# Editing a minibinder against a BlaI/MecI/CopY family regulator

The target, a BlaI/MecI/CopY family transcriptional regulator from Actinomycetes, or possibly one domain of it: MFGLGERESAIMDVLWTAERPMKVREVLDSLEGRRLAYTTVMTILDNLHRKEWVQRAMGGLAYRYVPAFSREEAAARALRQVLQASGDPDGALLYFAESATDRESELLRAALGKKQRRS

The starting design, a 72-residue minibinder: QSEKEKRAEALRQLAIYMEREAEENEDGPNGKERRLIAERFSEKMDYYMDGDGNDSTFKELIKLAKKFKALQ

In silico complex, binder last:
Amino acid sequence: MFGLGERESAIMDVLWTAERPMKVREVLDSLEGRRLAYTTVMTILDNLHRKEWVQRAMGGLAYRYVPAFSREEAAARALRQVLQASGDPDGALLYFAESATDRESELLRAALGKKQRRS
Amino acid sequence: QSEKEKRAEALRQLAIYMEREAEENEDGPNGKERRLIAERFSEKMDYYMDGDGNDSTFKELIKLAKKFKALQ
């Protein structure tokens, strides 16, 4: 979801990379380059849960957290939000397509070839 | 087990409260000491949650919370 702060994004990255349920302590330990307090990580995970970015289940005395959706799904949501916030989503999308790099054009062609199953 | 889970949830909410209060009131009277107590609470809570909910550790956590409240 677009609107994640820097710390929230870092924690989501840890969760997506781990591909397993994680406790607060495990998330904190995975943030080696950041000196965050235990309660700061816990609070961010609680906020992410309220925002429905993560799911959680009690395991023993601690919650274990997993992402509610994939990294690719989050990126797609963010792209849609940017388009909608542009005031002219159709125009913005068209401009992006017309100015696409060669690699972007290849990906778009492949994806559009498959899109008939979208509904 | 339900009682230990209720204790753990209460401790989590208390830790969040204490950290927020210490941050919002850092420049006030006893701000530095409140910050230190909140940090000790969080460290000891991490130990409590990693174990099986030891009663002695729970009581120590409650004492820290009472000390924090007394400084407000």

The site spans a helical stretch of the target, including Y38, T39, T40, M42 and T43, and nearby strands and loops bearing K23, L61 and Y63. On the binder's first helix, R12 lies against target M42 and Y63, and I16 against M42. On its second, M45 meets target Y38 and M42, D46 meets R25 and Y38, M49 meets L61, and D50 forms a salt bridge with K23.

All structures and outcomes here are model predictions, untested by experiment. Edits always refer to the binder, and each variant is made from and compared with the current lead, initially the starting design.

## 1. A8→L/E9→Q/I16→L

What happens when three side chains on the first helix change? A8 grazes target L61, E9 grazes Y63, and I16 rests on M42.

Predicted binding is essentially unchanged, and the starting design stays. The variant has no reliable pose, so its contacts cannot explain the result.

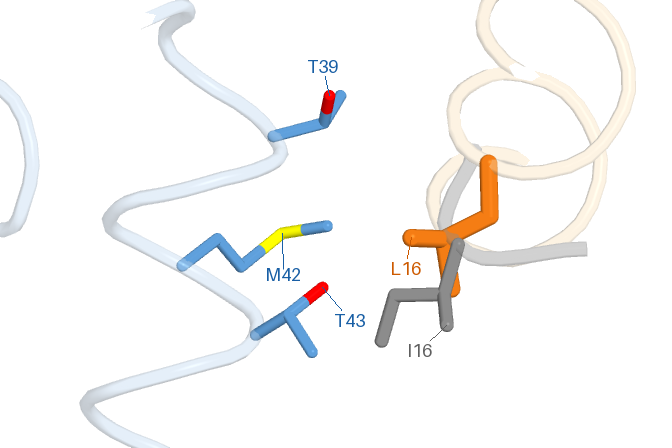
I16→L near target T39, M42 and T43, with the old side chain gray, the new one orange and target residues blue. Each close-up shows one of several predicted models, with close polar atoms joined by dashes; some don't hold up in repeat predictions, and the text doesn't count them.

## 2. E5→D/R12→A/G51→H

How does the design respond to these edits? R12 lies against target M42 and Y63 and hydrogen-bonds to the L61 backbone. E5 brushes G60 and L61, and G51 brushes L61.

The variant scores below the current lead, and its placement is uncertain. Alanine has neither arginine's reach nor its hydrogen-bonding tip, a plausible cause, though the other edits may contribute.

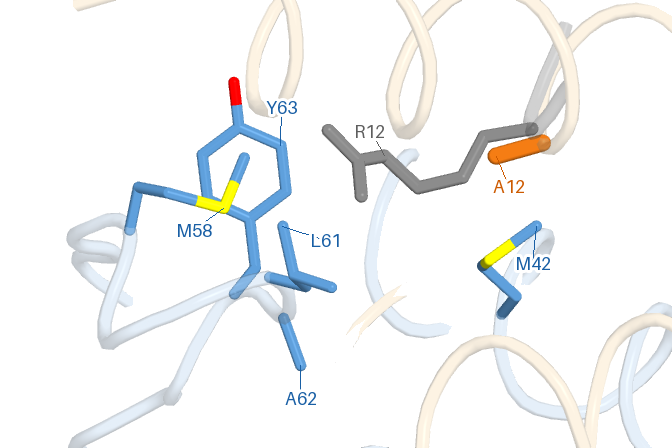
R12→A among target M42, M58, L61, A62 and Y63.

## 3. R12→A/I16→Y/G51→D/G53→V

What if alanine at 12 comes with an aromatic ring at 16? R12 and I16 both contact target M42, while the two loop glycines only skim L61.

Predicted binding is reduced, with no dependable pose. Losing R12 is again a suspect, but replacing glycines could also strain the loop.

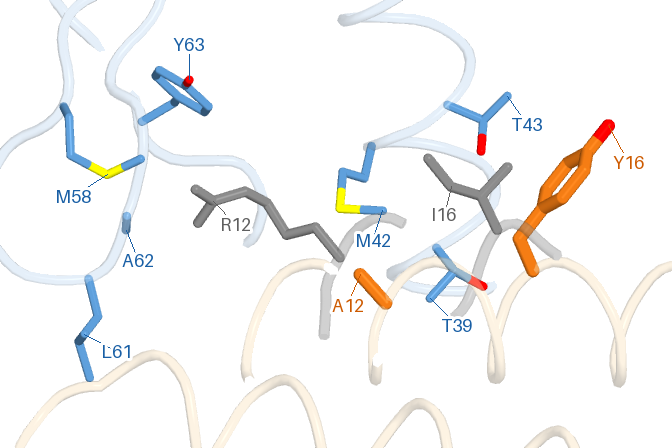
R12→A and I16→Y beside target T39, M42, T43, M58, L61, A62 and Y63.

## 4. E5→Q/Y48→E/D50→I

What comes of rearranging the binder's acidic groups? D50 pairs with target K23, whereas E5 has only slight contact with G60 and L61, and Y48 with L61.

This is a poorer predicted binder, and it settles into no clear position. Isoleucine cannot form the salt bridge, which may account for part of the loss.

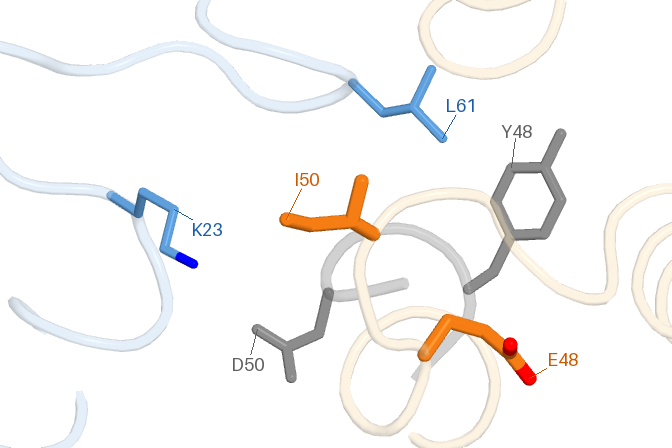
D50→I and Y48→E near target K23 and L61, with the variant overlaid on the earlier design's pose.

## 5. A8→N/E9→I/S42→E/Y48→R

What do four edits at the fringe do? A8 and Y48 graze target L61, E9 grazes Y63, and S42 brushes Y38 and T39.

The variant scores below the current lead. Without a trustworthy pose the cause is open, although glutamate at binder position 42 might crowd the target helix.

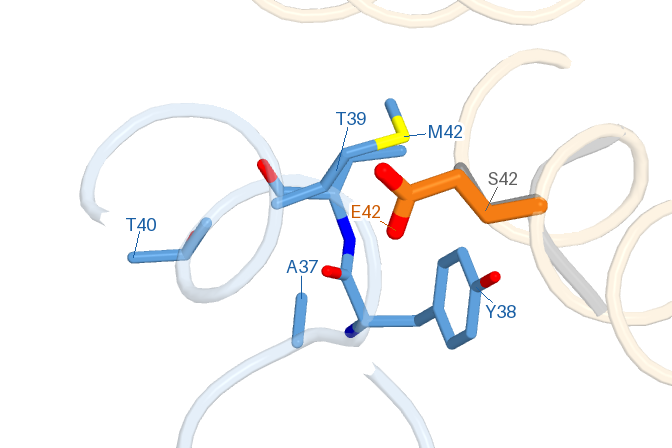
S42→E near target A37, Y38, T39, T40 and M42, with the variant overlaid on the earlier design's pose.

## 6. A8→S/A15→M

How does the design fare when two alanines are replaced? A8 sits at the edge of target L61, and A15 lightly touches T39 and M42.

Predicted binding is reduced, and the pose is unresolved. Methionine may be too bulky here, or serine may weaken the helix.

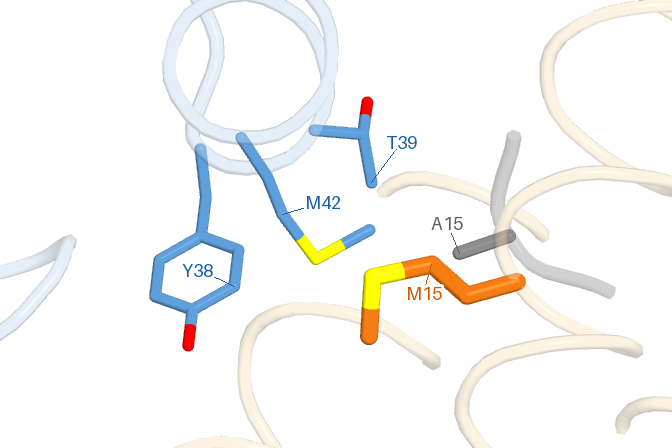
A15→M facing target Y38, T39 and M42.

## 7. E19→K/M45→L

What follows from a charge reversal and a hydrophobic swap? E19 skims target T39 and T40, and M45 lies against Y38 and M42.

The variant scores far above the starting design and becomes the current lead. K19 now rests on both threonines, L45 keeps the Y38 contact, and binder S42 gains hydrogen bonds to the backbone of target Y38 and T39. The binder may seat better along this helix, but neither edit can be credited alone.

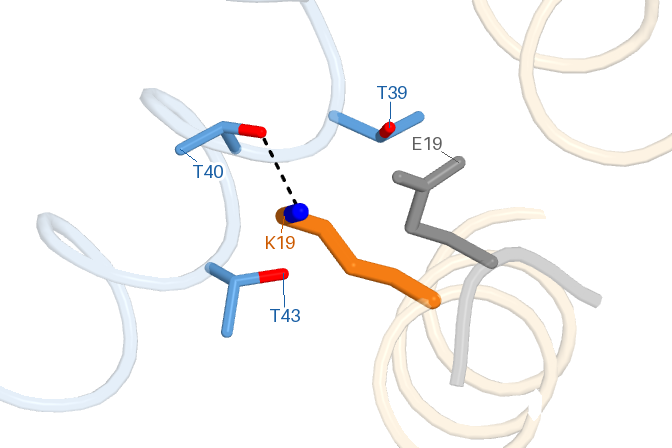
E19→K beside target T39, T40 and T43.

## 8. K19→N/M49→Q

How do two amides compare with the residues they replace? K19 lies on target T39 and T40, and M49 on Y38 and L61.

The variant is a poorer predicted binder. Q49 hydrogen-bonds to target Y38 and contacts L61 and A62, but N19 reaches only T39. Binder S42 still meets Y38 but loses its backbone hydrogen bonds, and L45 leaves Y38. In this setting, those losses seem to outweigh the gains.

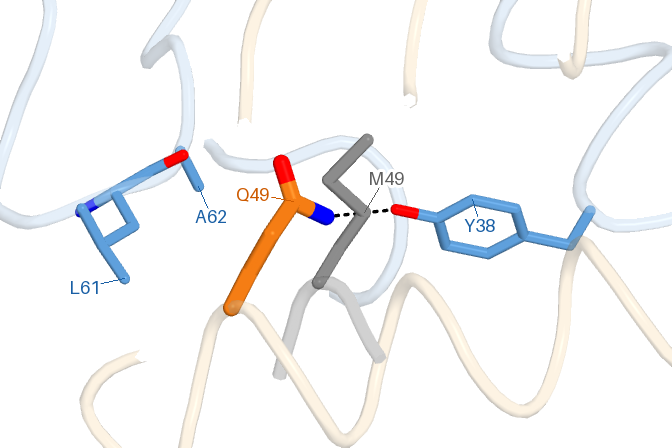
M49→Q among target Y38, L61 and A62.

## 9. E5→Q/D46→E/G51→N

What is the effect of these three edits? Binder D46 forms a salt bridge with target R25 and lies against Y38. E5 has no lasting contact, and G51 grazes L61.

Predicted binding is improved, and all three edits carry forward. E46 keeps both partners, and N51 makes no stable contact. Q5 rests on target M58 and hydrogen-bonds to the G60 backbone, while binder A8 gains L61, E9 bonds to Y63, and M49 gains A62. This wider grip probably outweighs the loss of A15's contact with target T39 and of S42's backbone hydrogen bonds.

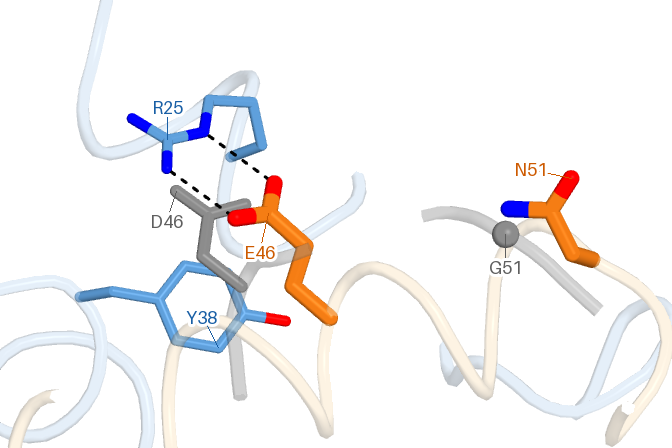
D46→E and G51→N, shown with target R25 and Y38.

## 10. Q5→D/D52→E

What does an acid do at position 5? Q5 contacts target M58 and the G60 backbone, and D52 brushes L61.

The variant scores below the current lead. D5 keeps M58 but loses the hydrogen bond, and E52 remains peripheral. Binder K19 gains a bond to target T40 and M49 a contact with Y38, apparently too little to compensate. Aspartate is shorter than glutamine and lacks its hydrogen-bond donor, which may explain the loss.

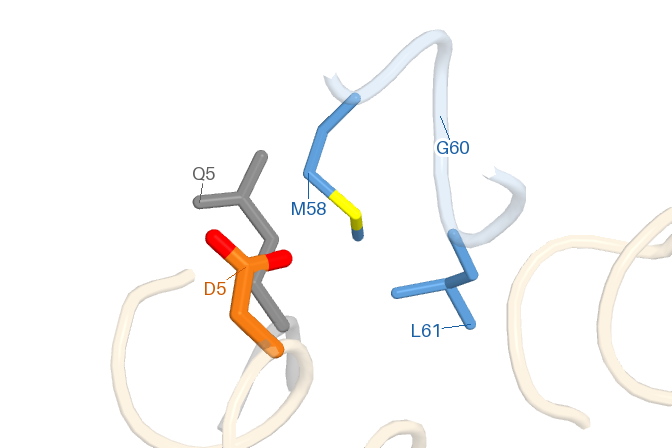
Q5→D beside target M58, G60 and L61.

## 11. K19→A/E46→Q/M49→G/G53→P

What happens when both helices and a loop change together? K19 contacts target T39 and T40, E46 meets R25 and Y38, M49 covers L61 and A62, and G53 skims L61.

Predicted binding is greatly reduced, and no reliable pose emerges. The edits remove the charge facing R25 and strip away packing at two places, so several losses probably add up.

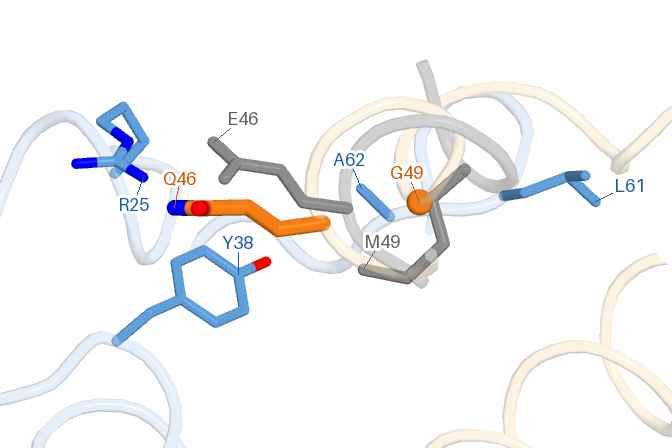
E46→Q and M49→G near target R25, Y38, L61 and A62, with the variant overlaid on the earlier design's pose.

## 12. K19→E/E46→A

What if glutamate returns to 19 and leaves 46? K19 lies on target T39 and T40, while E46 pairs with R25 and rests on Y38.

This is a much poorer predicted binder, of uncertain placement. Alanine cannot bridge to R25, and glutamate at 19 made little contact in the starting design. Either could be responsible.

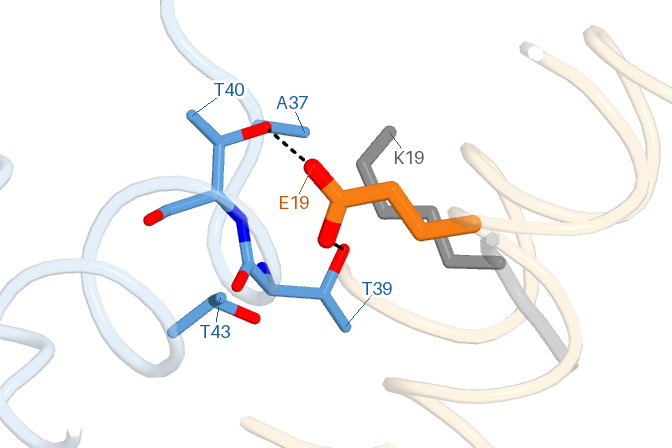
K19→E near target A37, T39, T40 and T43.

## 13. A8→I/R12→P/E46→D

How does the design take a branched residue, a proline and a shorter acid? A8 contacts target L61, R12 spans M42, Y63 and the L61 backbone, and E46 meets R25 and Y38.

The variant scores far below the current lead and lacks a dependable pose. Proline is the likeliest cause, since it removes arginine's contacts and tends to break helices. Aspartate at 46 has already paired with R25 in an earlier lead.

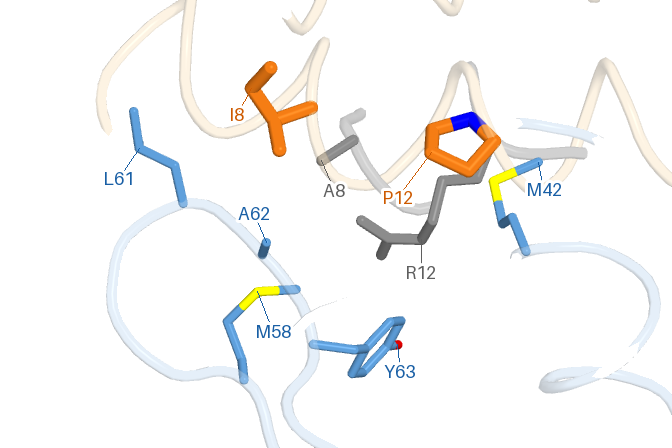
R12→P and A8→I near target M42, M58, L61, A62 and Y63.

## 14. S42→G/D52→G

What do two glycines do? Binder S42 hydrogen-bonds to target T39, and D52 grazes L61.

Predicted binding is improved, making this the current lead. G42 only brushes target Y38 and T39, and G52 stays marginal, so the contacts do not explain the gain. The helices may have room to sit closer, or the loop may relax.

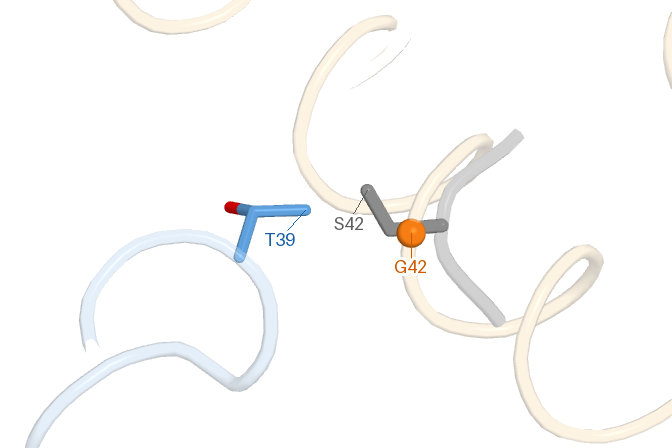
S42→G next to target T39.

## 15. I16→N/E23→D/E46→R

What results from a polar residue at 16, a shorter acid at 23 and a base at 46? I16 now lies against target T43 and D46, E23 skims T40, and E46 meets R25 and Y38.

Predicted binding falls sharply, with no clear pose. Arginine would probably repel target R25, and asparagine gives up isoleucine's nonpolar surface.

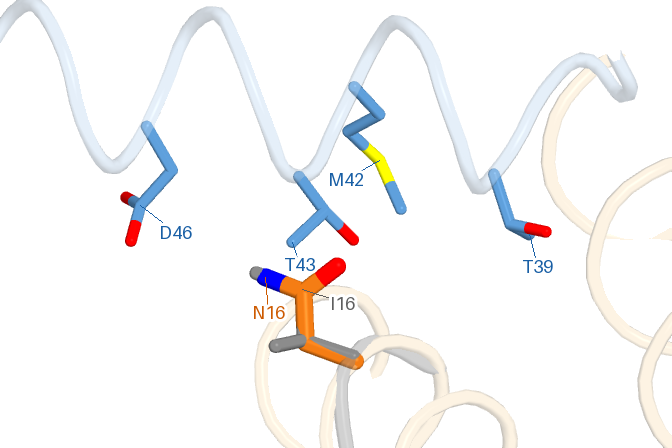
I16→N near target T39, M42, T43 and D46, with the variant overlaid on the earlier design's pose.

## 16. Q1→M/R7→E/K19→N/M49→Q

How do the two amides fare alongside edits near the N-terminus? Q1 and R7 have no lasting target contact. K19 lies on target T39, T40 and T43, and M49 on L61 and A62.

The variant scores above the current lead and replaces it. N19 hydrogen-bonds to all three threonines, and Q49 bonds to Y38 while keeping L61 and A62. M1 reaches target M58, and E7 stays clear of the interface. Binder I16 also gains target M42, and R20 forms a salt bridge with target D46.

The same amides lost ground in variant 8. Intervening edits, perhaps G42, may position them better, or M1 and E7 may supply the gain.

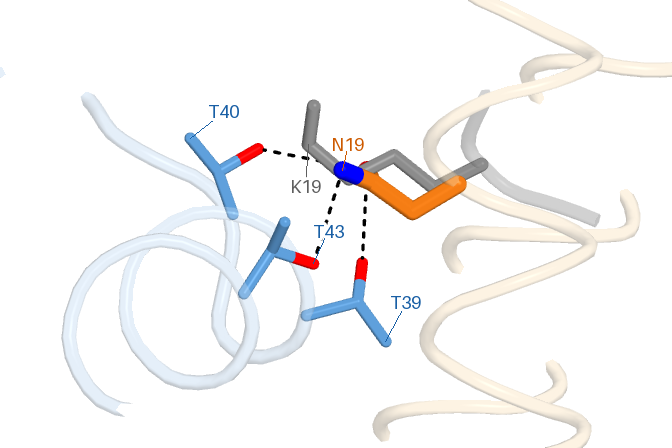
K19→N facing target T39, T40 and T43.

## 17. K4→I/A8→L/R12→K/E46→F

What do three hydrophobic edits and an exchange of bases produce? K4 grazes target L61, and A8 rests on it. R12 lies against target M42 and Y63 and pairs with D46, though close to the like-charged R56. E46 meets R25 and Y38.

The variant is a far poorer predicted binder. It adopts a different pose, with F46 against target M42, D46, R56 and Y63. I4 and L8 make no stable contact, and K12 sits near the positive R50. Losing both salt bridges probably helps dislodge the original arrangement.

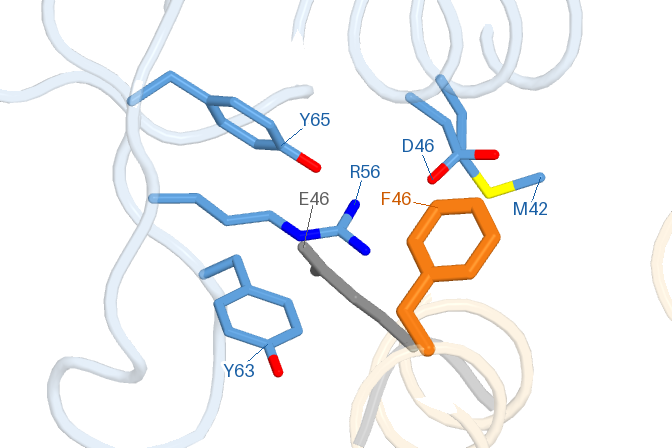
E46→F among target M42, D46, R56, Y63 and Y65, with the old binder overlaid on the new pose.

## What this target wants from a binder

Variant 16 is the best overall. It scores far above the starting design, and its interface is modelled with confidence.

Its sequence: MSEKQKEAEALRQLAIYMNREAEENEDGPNGKERRLIAERFGEKLEYYQDNGGNDSTFKELIKLAKKFKALQ

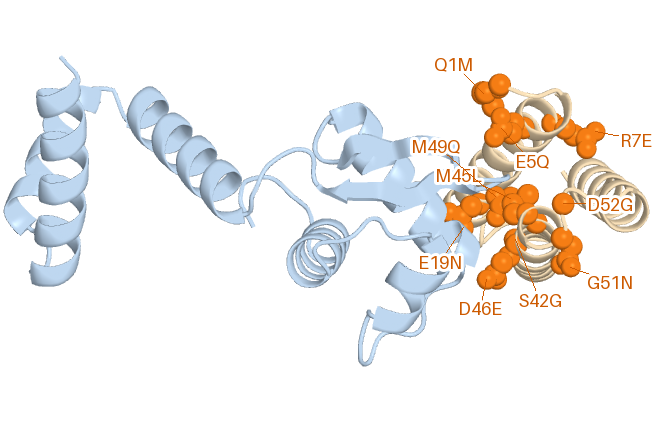
The whole final complex, with the target pale blue, the binder pale orange and side chains that differ from the start as orange spheres.

Because edits came in groups, each preference is an inference. On the first helix, the predictions favor arginine at 12, lying on target M42 and Y63 and pairing with D46, and a hydrophobic residue at 16 against M42 and T43. Position 19 suits lysine or, in the right setting, asparagine, whose amide bonds to the target's threonines. Binder R20 adds bonds to target D46 and N47. Nearer the N-terminus, M1, Q5, A8 and E9 hold the target's stretch from M58 to Y63.

On the second helix, the predictions favor acids at 46 and 50, opposite target R25 and K23. The best design also has glycine at 42, leucine at 45 against target M42, and glutamine at 49, which both packs on L61 and bonds to Y38.

The predictions argue against replacing R12, removing or reversing the charge at binder 46 or losing it at 50, putting proline in the first helix, and shortening Q5 to aspartate. They also show that edits that lose in one design can be part of a gain in another.